# A helical minibinder against Acinetobacter single-stranded DNA-binding protein

This site on the Acinetobacter single-stranded DNA-binding protein poses a mixed chemical problem. Nonpolar and aromatic side chains lie among lysines, arginines and glutamates, so a binder must cover greasy surface without leaving polar groups unpaired. All structures and binding changes here came from computational modelling, and none was measured.

Target sequence: MANLNRVTVMGVLGRDPETKQFPNGGSITTFSVATSEHWKDKTTGERKQATEWHRITTNNRLAEIASKYLKKGGKVYIEGSLRTRKWKDQSGSDREVTEIKADELQLL

Starting binder, 90 residues in three helices: GESDFEPFEEFLEEMSDEELLPMLKVRYRILERLARELREAMRELGESSDPKTARELRRRIQELARWARQVRIKIRMILEELRRQRRERD

Computed backbone of the complex, before any changes:
Amino acid sequence: MANLNRVTVMGVLGRDPETKQFPNGGSITTFSVATSEHWKDKTTGERKQATEWHRITTNNRLAEIASKYLKKGGKVYIEGSLRTRKWKDQSGSDREVTEIKADELQLL
Amino acid sequence: GESDFEPFEEFLEEMSDEELLPMLKVRYRILERLARELREAMRELGESSDPKTARELRRRIQELARWARQVRIKIRMILEELRRQRRERD
């Protein structure tokens, strides 16, 4: 059976991106993007909002573009795929993070 | 910066035709979403009897309209860059 792993997010950076250069070429730039949802609570009538933070990784050319053009408060459009990294921390606890590996980035 | 378009202009100059075309599609989708949000906010304003809620909705309407204007400006910039690149190929 065919598989699909695709995600699109559009939102605002909370901080400047961070870039890492690798010794024999290549680079990775990471940043977080906020998306927000607003609604009216059906039970209480109060207006509510929720913000979700998405961790974005970019490689090579996209990493260079992200590093050059994205800043705290900037708006960005991202397409990519979900990836989960798992490890044990120093206390022995299982840790995991889900990130978006971007294959398209548009400065908004 | 009052002119926030200089970084966007520089970004566009690094893009190819194949990259610029999807950017137009995304902007038209954003405009469509903003139009829907604007209609909903205006409907809610017309139904509101609470002055505090009405002020919040008017503020949101103004922000949505401002964002839509900026998106339209960026669409023009993308179109201009596409035309510039076409002339250079000819």
């Amino acid at each position: 059976m065919a598989n699909l792993n695709r995600v699109t997010v559009m939102g605002v950076l909370g901080r400047d991106p961070e870039t890492k250069q690798f010794p024999n070429g290549g680079s990775i730039t990471t940043f977080s993007v906020a998306t927000s949802e607003h609604w009216k609570d059906k039970t209480t009538g109060e207006r509510k909002q929720a913000t979700e933070w998405h961790r974005i990784t970019t490689n090579n050319r996209l990493a260079e573009i992200a590093s050059k053009y994205l800043k705290k408060g900037g708006k960005v459009y991202i397409e990519g795929s979900l990836r989960t990294r798992k490890w044990k921390d120093q206390s022995g606890s299982d840790r995991e993070v889900t990130e978006i590996k971007a294959d398209e980035l548009q400065l908004l | 910066g009052e002119s926030d378009f200089e970084p966007f202009e520089e970004f566009l100059e690094e893009m190819s035709d194949e990259e610029l075309l999807p950017m137009l599609k995304v902007r038209y989708r954003i405009l469509e979403r903003l139009a829907r949000e604007l209609r909903e906010a205006m409907r809610e304003l017309g139904e509101s009897s609470d002055p505090k809620t009405a002020r919040e909705l008017r503020r949101r309407i103004q922000e949505l309209a401002r964002w839509a204007r900026q998106v339209r400006i960026k669409i023009r910039m993308i179109l201009e860059e596409l035309r510039r690149q076409r002339r250079e190929r000819d």

Each candidate was compared with its parent, the best design up to that point. Mutated residues belong to the binder, and their contact partners to the target.

## Helix 1 and the surface around target Y69

The first candidate carried P7R, replacing a helix 1 proline that only grazed target Y69 and L107. It was predicted to stabilize the complex and became the parent. The arginine lay against Y69, K71 and L107, and its longer reach probably outweighed the like charge of K71.

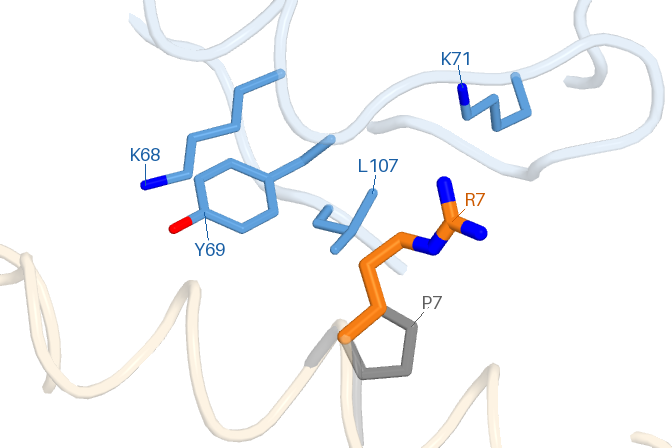
P7R beside target K68, Y69, K71 and L107, with the old side chain gray, the new one orange and target residues blue. Each close-up shows one of several predicted models, with close polar atoms joined by dashes; only those that persist from model to model count as bonds in the text.

The next combined E10A, M15L, R33L and A68I. E10 had rested on target Y69, while the others made little or no contact. The set was computed to be unfavorable. A10 kept the packing and added a backbone hydrogen bond to Y69, so the contacts did not explain the result.

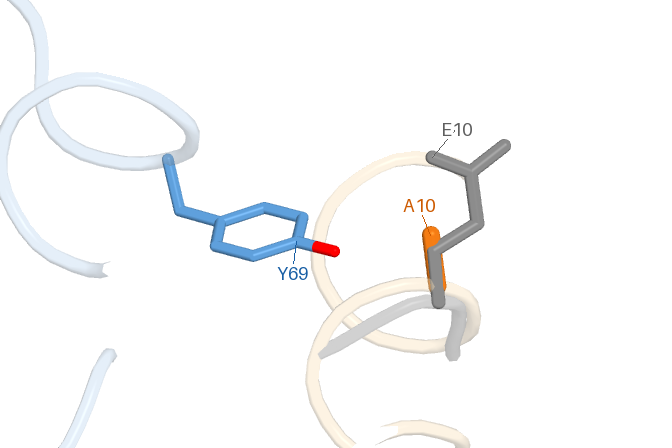
E10A beside target Y69.

F11M replaced a phenylalanine seated against target I65, Y69, Q106 and L107. It was predicted to destabilize the complex. Methionine retained only Y69 and L107, and binder F8 lost L107, suggesting that the flexible chain filled this patch less well than the ring.

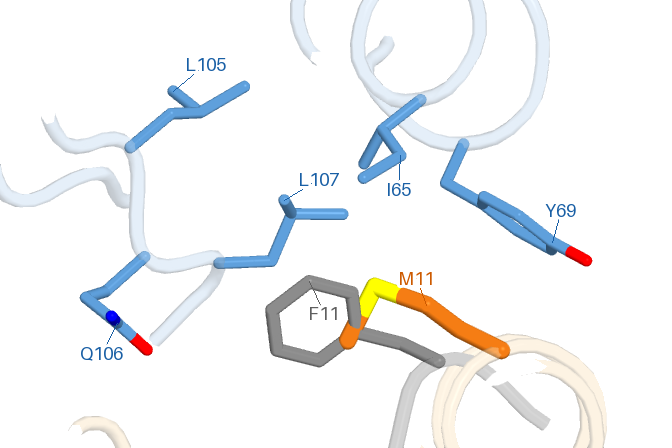
F11M among target I65, Y69, Q106 and L107.

F11M was then paired with W67Q, which removed a helix 3 tryptophan lying on target K75. This pair was computed to be strongly unfavorable. Q67 found no lasting partner, and binder R27 lost its hydrogen bond to Q106. Since the loss exceeded that of F11M alone, the tryptophan probably supplied useful packing.

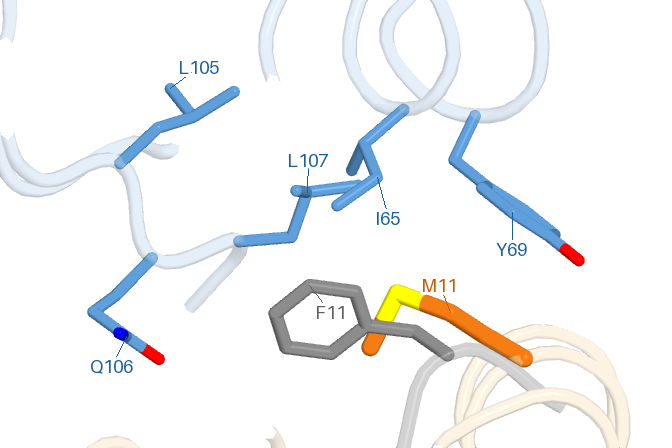
F11M, from the pair with W67Q, near target I65, Y69 and L107.

Another candidate joined F11M and W67L to E19G and P22R in helix 2. E19 had formed a salt bridge with target R61, and P22 had skimmed E104 and Q106. The combination was predicted to destabilize the complex. R22 paired with E104, but the R61 bridge vanished and L67 scarcely reached the target, losses that may have outweighed the gain.

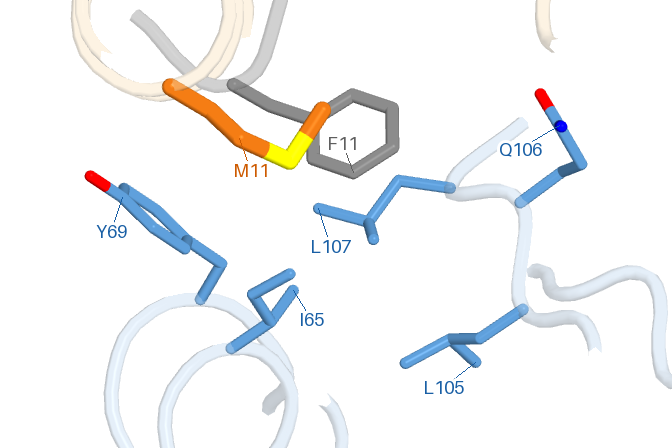
F11M, from the four-mutation candidate, near target I65, Y69 and L107.

F8L, E14R, R29K and L57F followed. F8 had contacted target L107, E14 had engaged R61, K68 and Y69, and the other two were marginal. The result was computed to be strongly unfavorable, with no reliable binding pose. Reversing a charge beside K68 and R61 was a plausible cause, though it was not isolated.

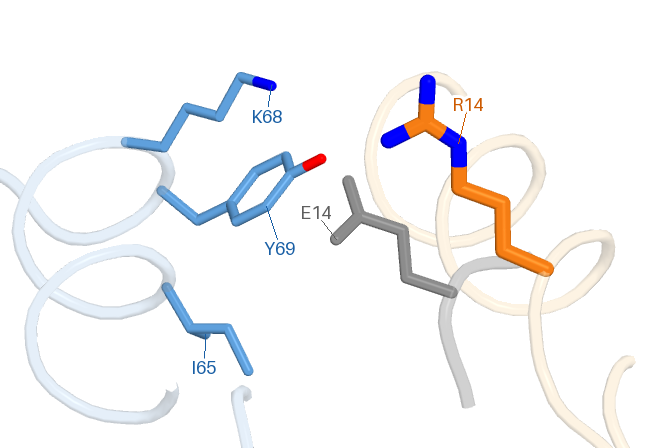
E14R beside target I65, K68 and Y69.

## Helices 1 and 2 along the target's last strand

R27M replaced a helix 2 arginine that hydrogen-bonded to target Q106 and the L107 backbone. Alone, it was predicted to destabilize the complex. Methionine preserved packing on L108 but could not donate those bonds, the likely reason for the loss.

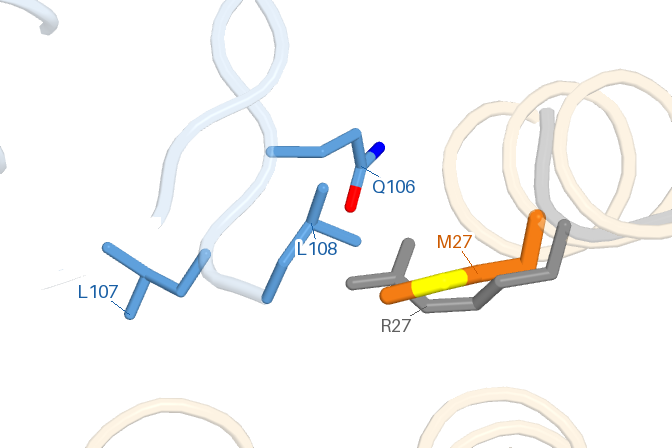
R27M near target Q106, L107 and L108, with the old binder laid onto the new pose.

R7E and M15L altered the arginine on target Y69, K71 and L107 and a loop methionine just brushing R61 and I65. Together they were computed to be highly unfavorable. E7 hardly touched Y69 and formed no bridge to K71, suggesting that reach mattered more here than complementary charge.

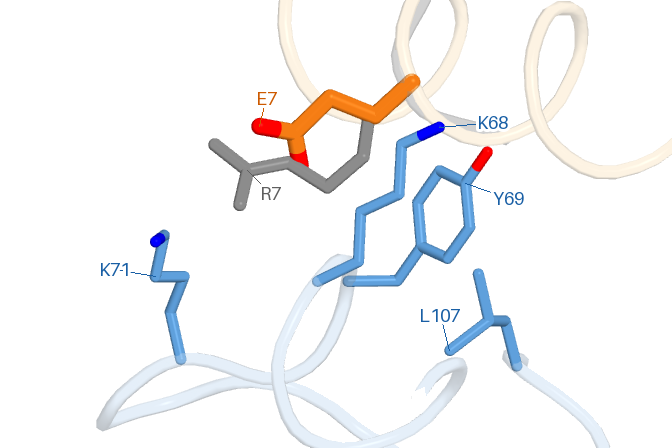
R7E near target K68, Y69, K71 and L107.

F11Q, M15W, E44W and W67Q changed the ring on target Y69, the neighboring loop, a salt bridge to R47 and the packing on K75. They were predicted to destabilize the complex severely, and no dependable pose emerged. Making both aromatic contacts polar may have contributed.

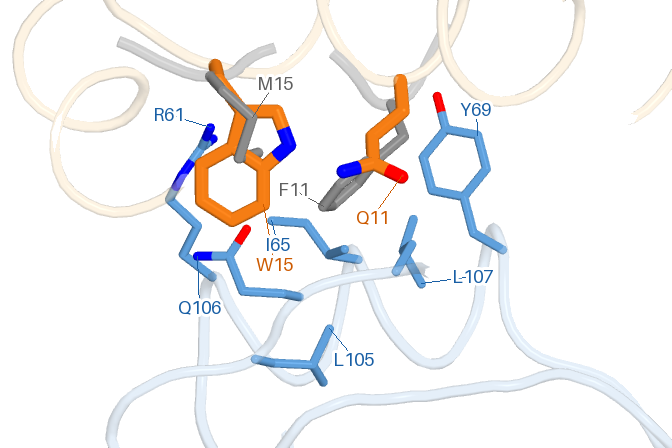
F11Q and M15W near target R61, I65, Y69 and L107.

R7L came with V26S, at a valine resting on target Y77 and Q106. The computed effect was strongly unfavorable. L7 held only Y69, while S26 gained a hydrogen bond to E104 but left Y77. The new bond apparently could not repay the lost packing.

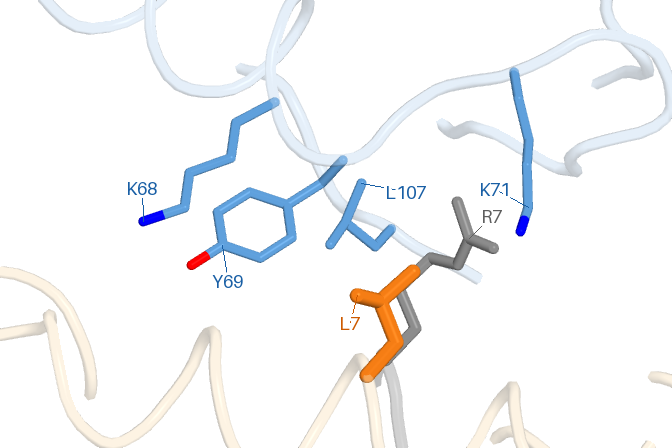
R7L near target K68, Y69, K71 and L107.

E10A, F11M and P22R were next combined with D90Q. E10 and F11 had shared target Y69, P22 had been near E104, and the terminal D90 had no partner. This candidate was predicted to stabilize the complex and became the parent. R22 formed a salt bridge with E104 and a hydrogen bond to the D103 backbone. M11 now reached I65, as did binder M15, and binder R29 paired with E79. The E104 bridge may have helped, with E19 and W67 intact this time, but no mutation could be credited alone.

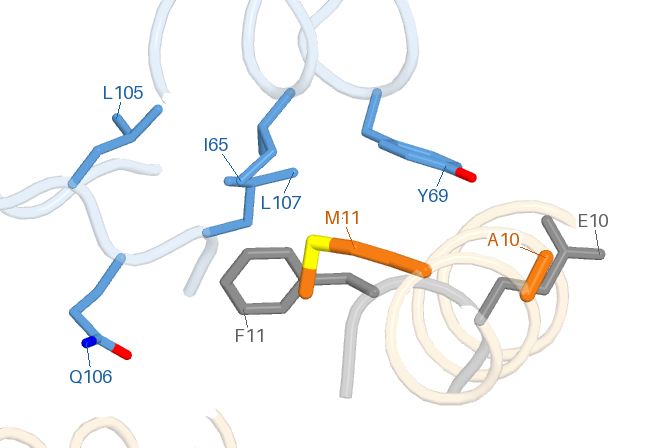
F11M and E10A near target I65, Y69, Q106 and L107.

R22I, M23D, R27G and E56D changed residues engaging target D103 and E104, Q106, the L107 backbone, and R47, respectively. A large destabilization was predicted. D56 still paired with R47 and D23 made a backbone hydrogen bond to Q106, but I22 and G27 lost the arginines' polar contacts, probably loosening the hold on the strand.

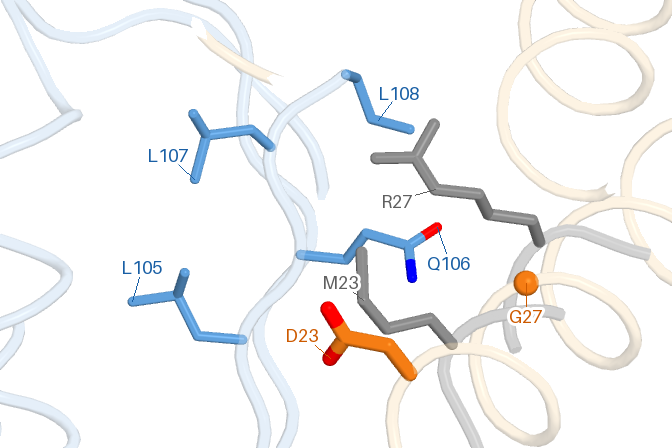
R27G and M23D beside target Q106, L107 and L108.

## Helix 3 and the rest of the contact surface

T53D and K74Q replaced a threonine against target R47 and a lysine hydrogen-bonded to the L108 backbone. The pair was computed to be favorable and was carried forward. D53 formed salt bridges with K40 and R47, while Q74 kept only packing on L108. Binder E56 lost its R47 bridge, but binder D4 gained one to K71. An acid between basic residues was the likelier benefit, though neither mutation was tried alone.

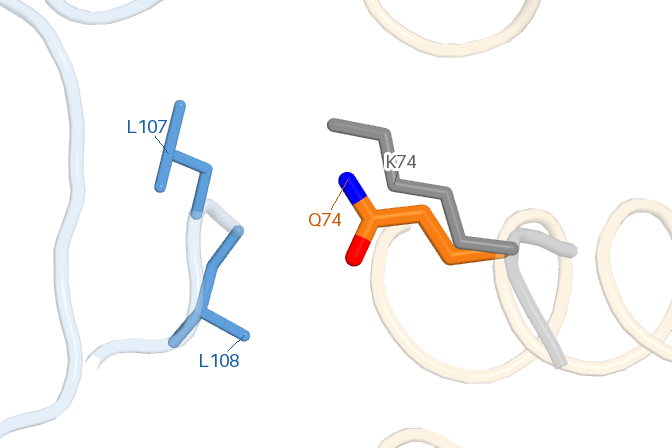
K74Q beside target L107 and L108.

V26L, R27L, W67D and Q74V affected the contacts along target Y77 and E104 through L108, and a tryptophan now covering M10, G11, K75 and L108. They were predicted to destabilize the complex greatly, leaving no credible pose. Losing R27's hydrogen bonds and placing a charge on largely nonpolar surface were both possible causes.

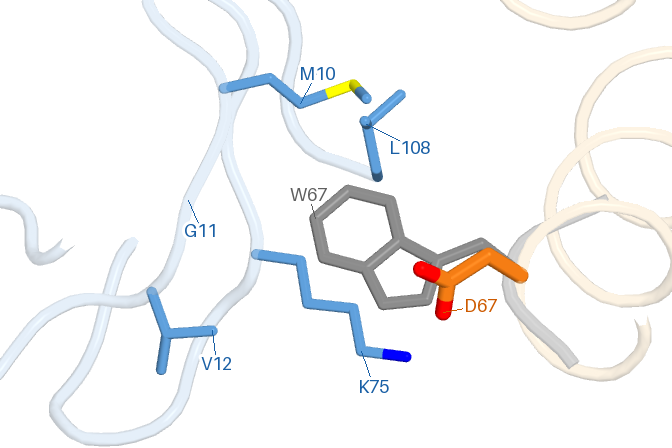
W67D near target M10, G11, K75 and L108, with the variant laid onto the earlier design's pose.

A10E, E19A, R27T and R66A altered a slight contact with target Y69, the R61 bridge, the bonds to Q106 and L107, and an unengaged arginine. This set was computed to be highly unfavorable. T27 bonded to Q106 but missed the L107 backbone, A19 abandoned R61, and binder E14 lost contacts nearby. Those losses probably added up.

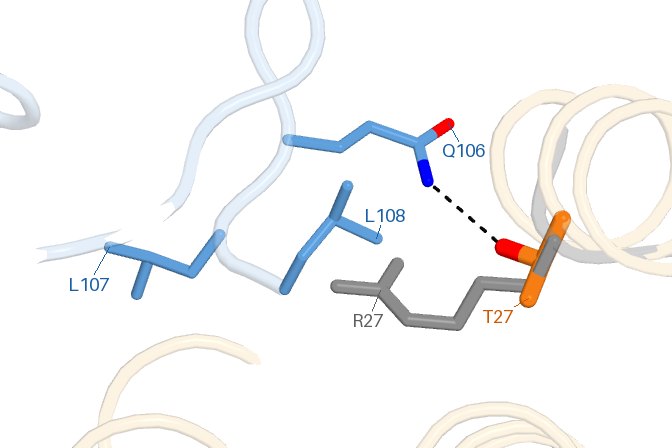
R27T beside target Q106, L107 and L108.

R7L, D53E, R66D and Q74E were made together. R7 had engaged target K71 and the K68 backbone, D53 had bridged K40 and R47, R66 was free, and Q74 lay on L108. Strong destabilization was predicted. E53 kept the bridges, but L7 and E74 made only glancing contacts and binder D4 lost K71, pointing tentatively to the damage lying away from position 53.

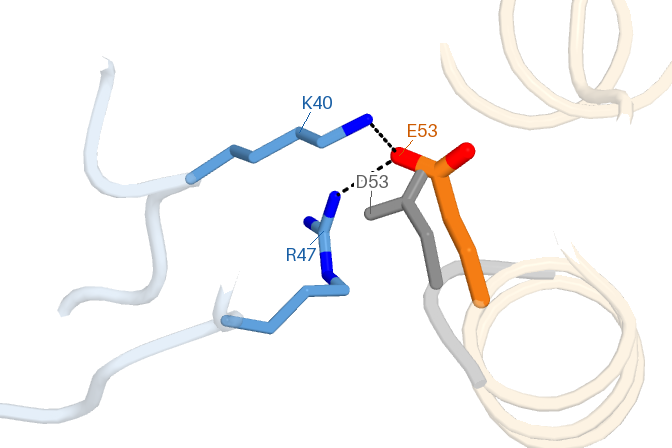
D53E beside target K40 and R47.

## The whole interface

The best design carried P7R, E10A, F11M, P22R, T53D, K74Q and D90Q. It was computed to be far more favorable than the start, with a confidently modelled interface.

Final sequence: GESDFERFEAMLEEMSDEELLRMLKVRYRILERLARELREAMRELGESSDPKDARELRRRIQELARWARQVRIQIRMILEELRRQRRERQ

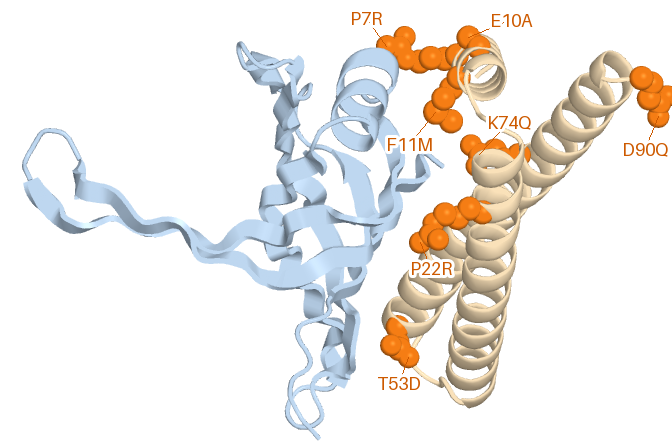
The final complex, with the target pale blue, the binder pale orange and side chains differing from the start as orange spheres.

The predictions favored nonpolar packing framed by matched charges. Target I65, Y69 and L107 called for a hydrophobic residue at binder position 11, where methionine was unfavorable alone but tolerated in one combination. Arginine suited position 7, tryptophan at 67 covered target M10 and K75, and valine at 26 lay on Y77.

Along the target's last strand, the predictions favored arginine at binder position 27 to bond with Q106 and the L107 backbone. With less direct evidence, they favored arginine at 22 facing E104, and acids at 14, 19 and 53 facing target K68, R61, and K40 with R47. Changes to avoid were replacing binder R7 or R27, shrinking W67, and removing those acids, although most of these were seen only alongside other mutations.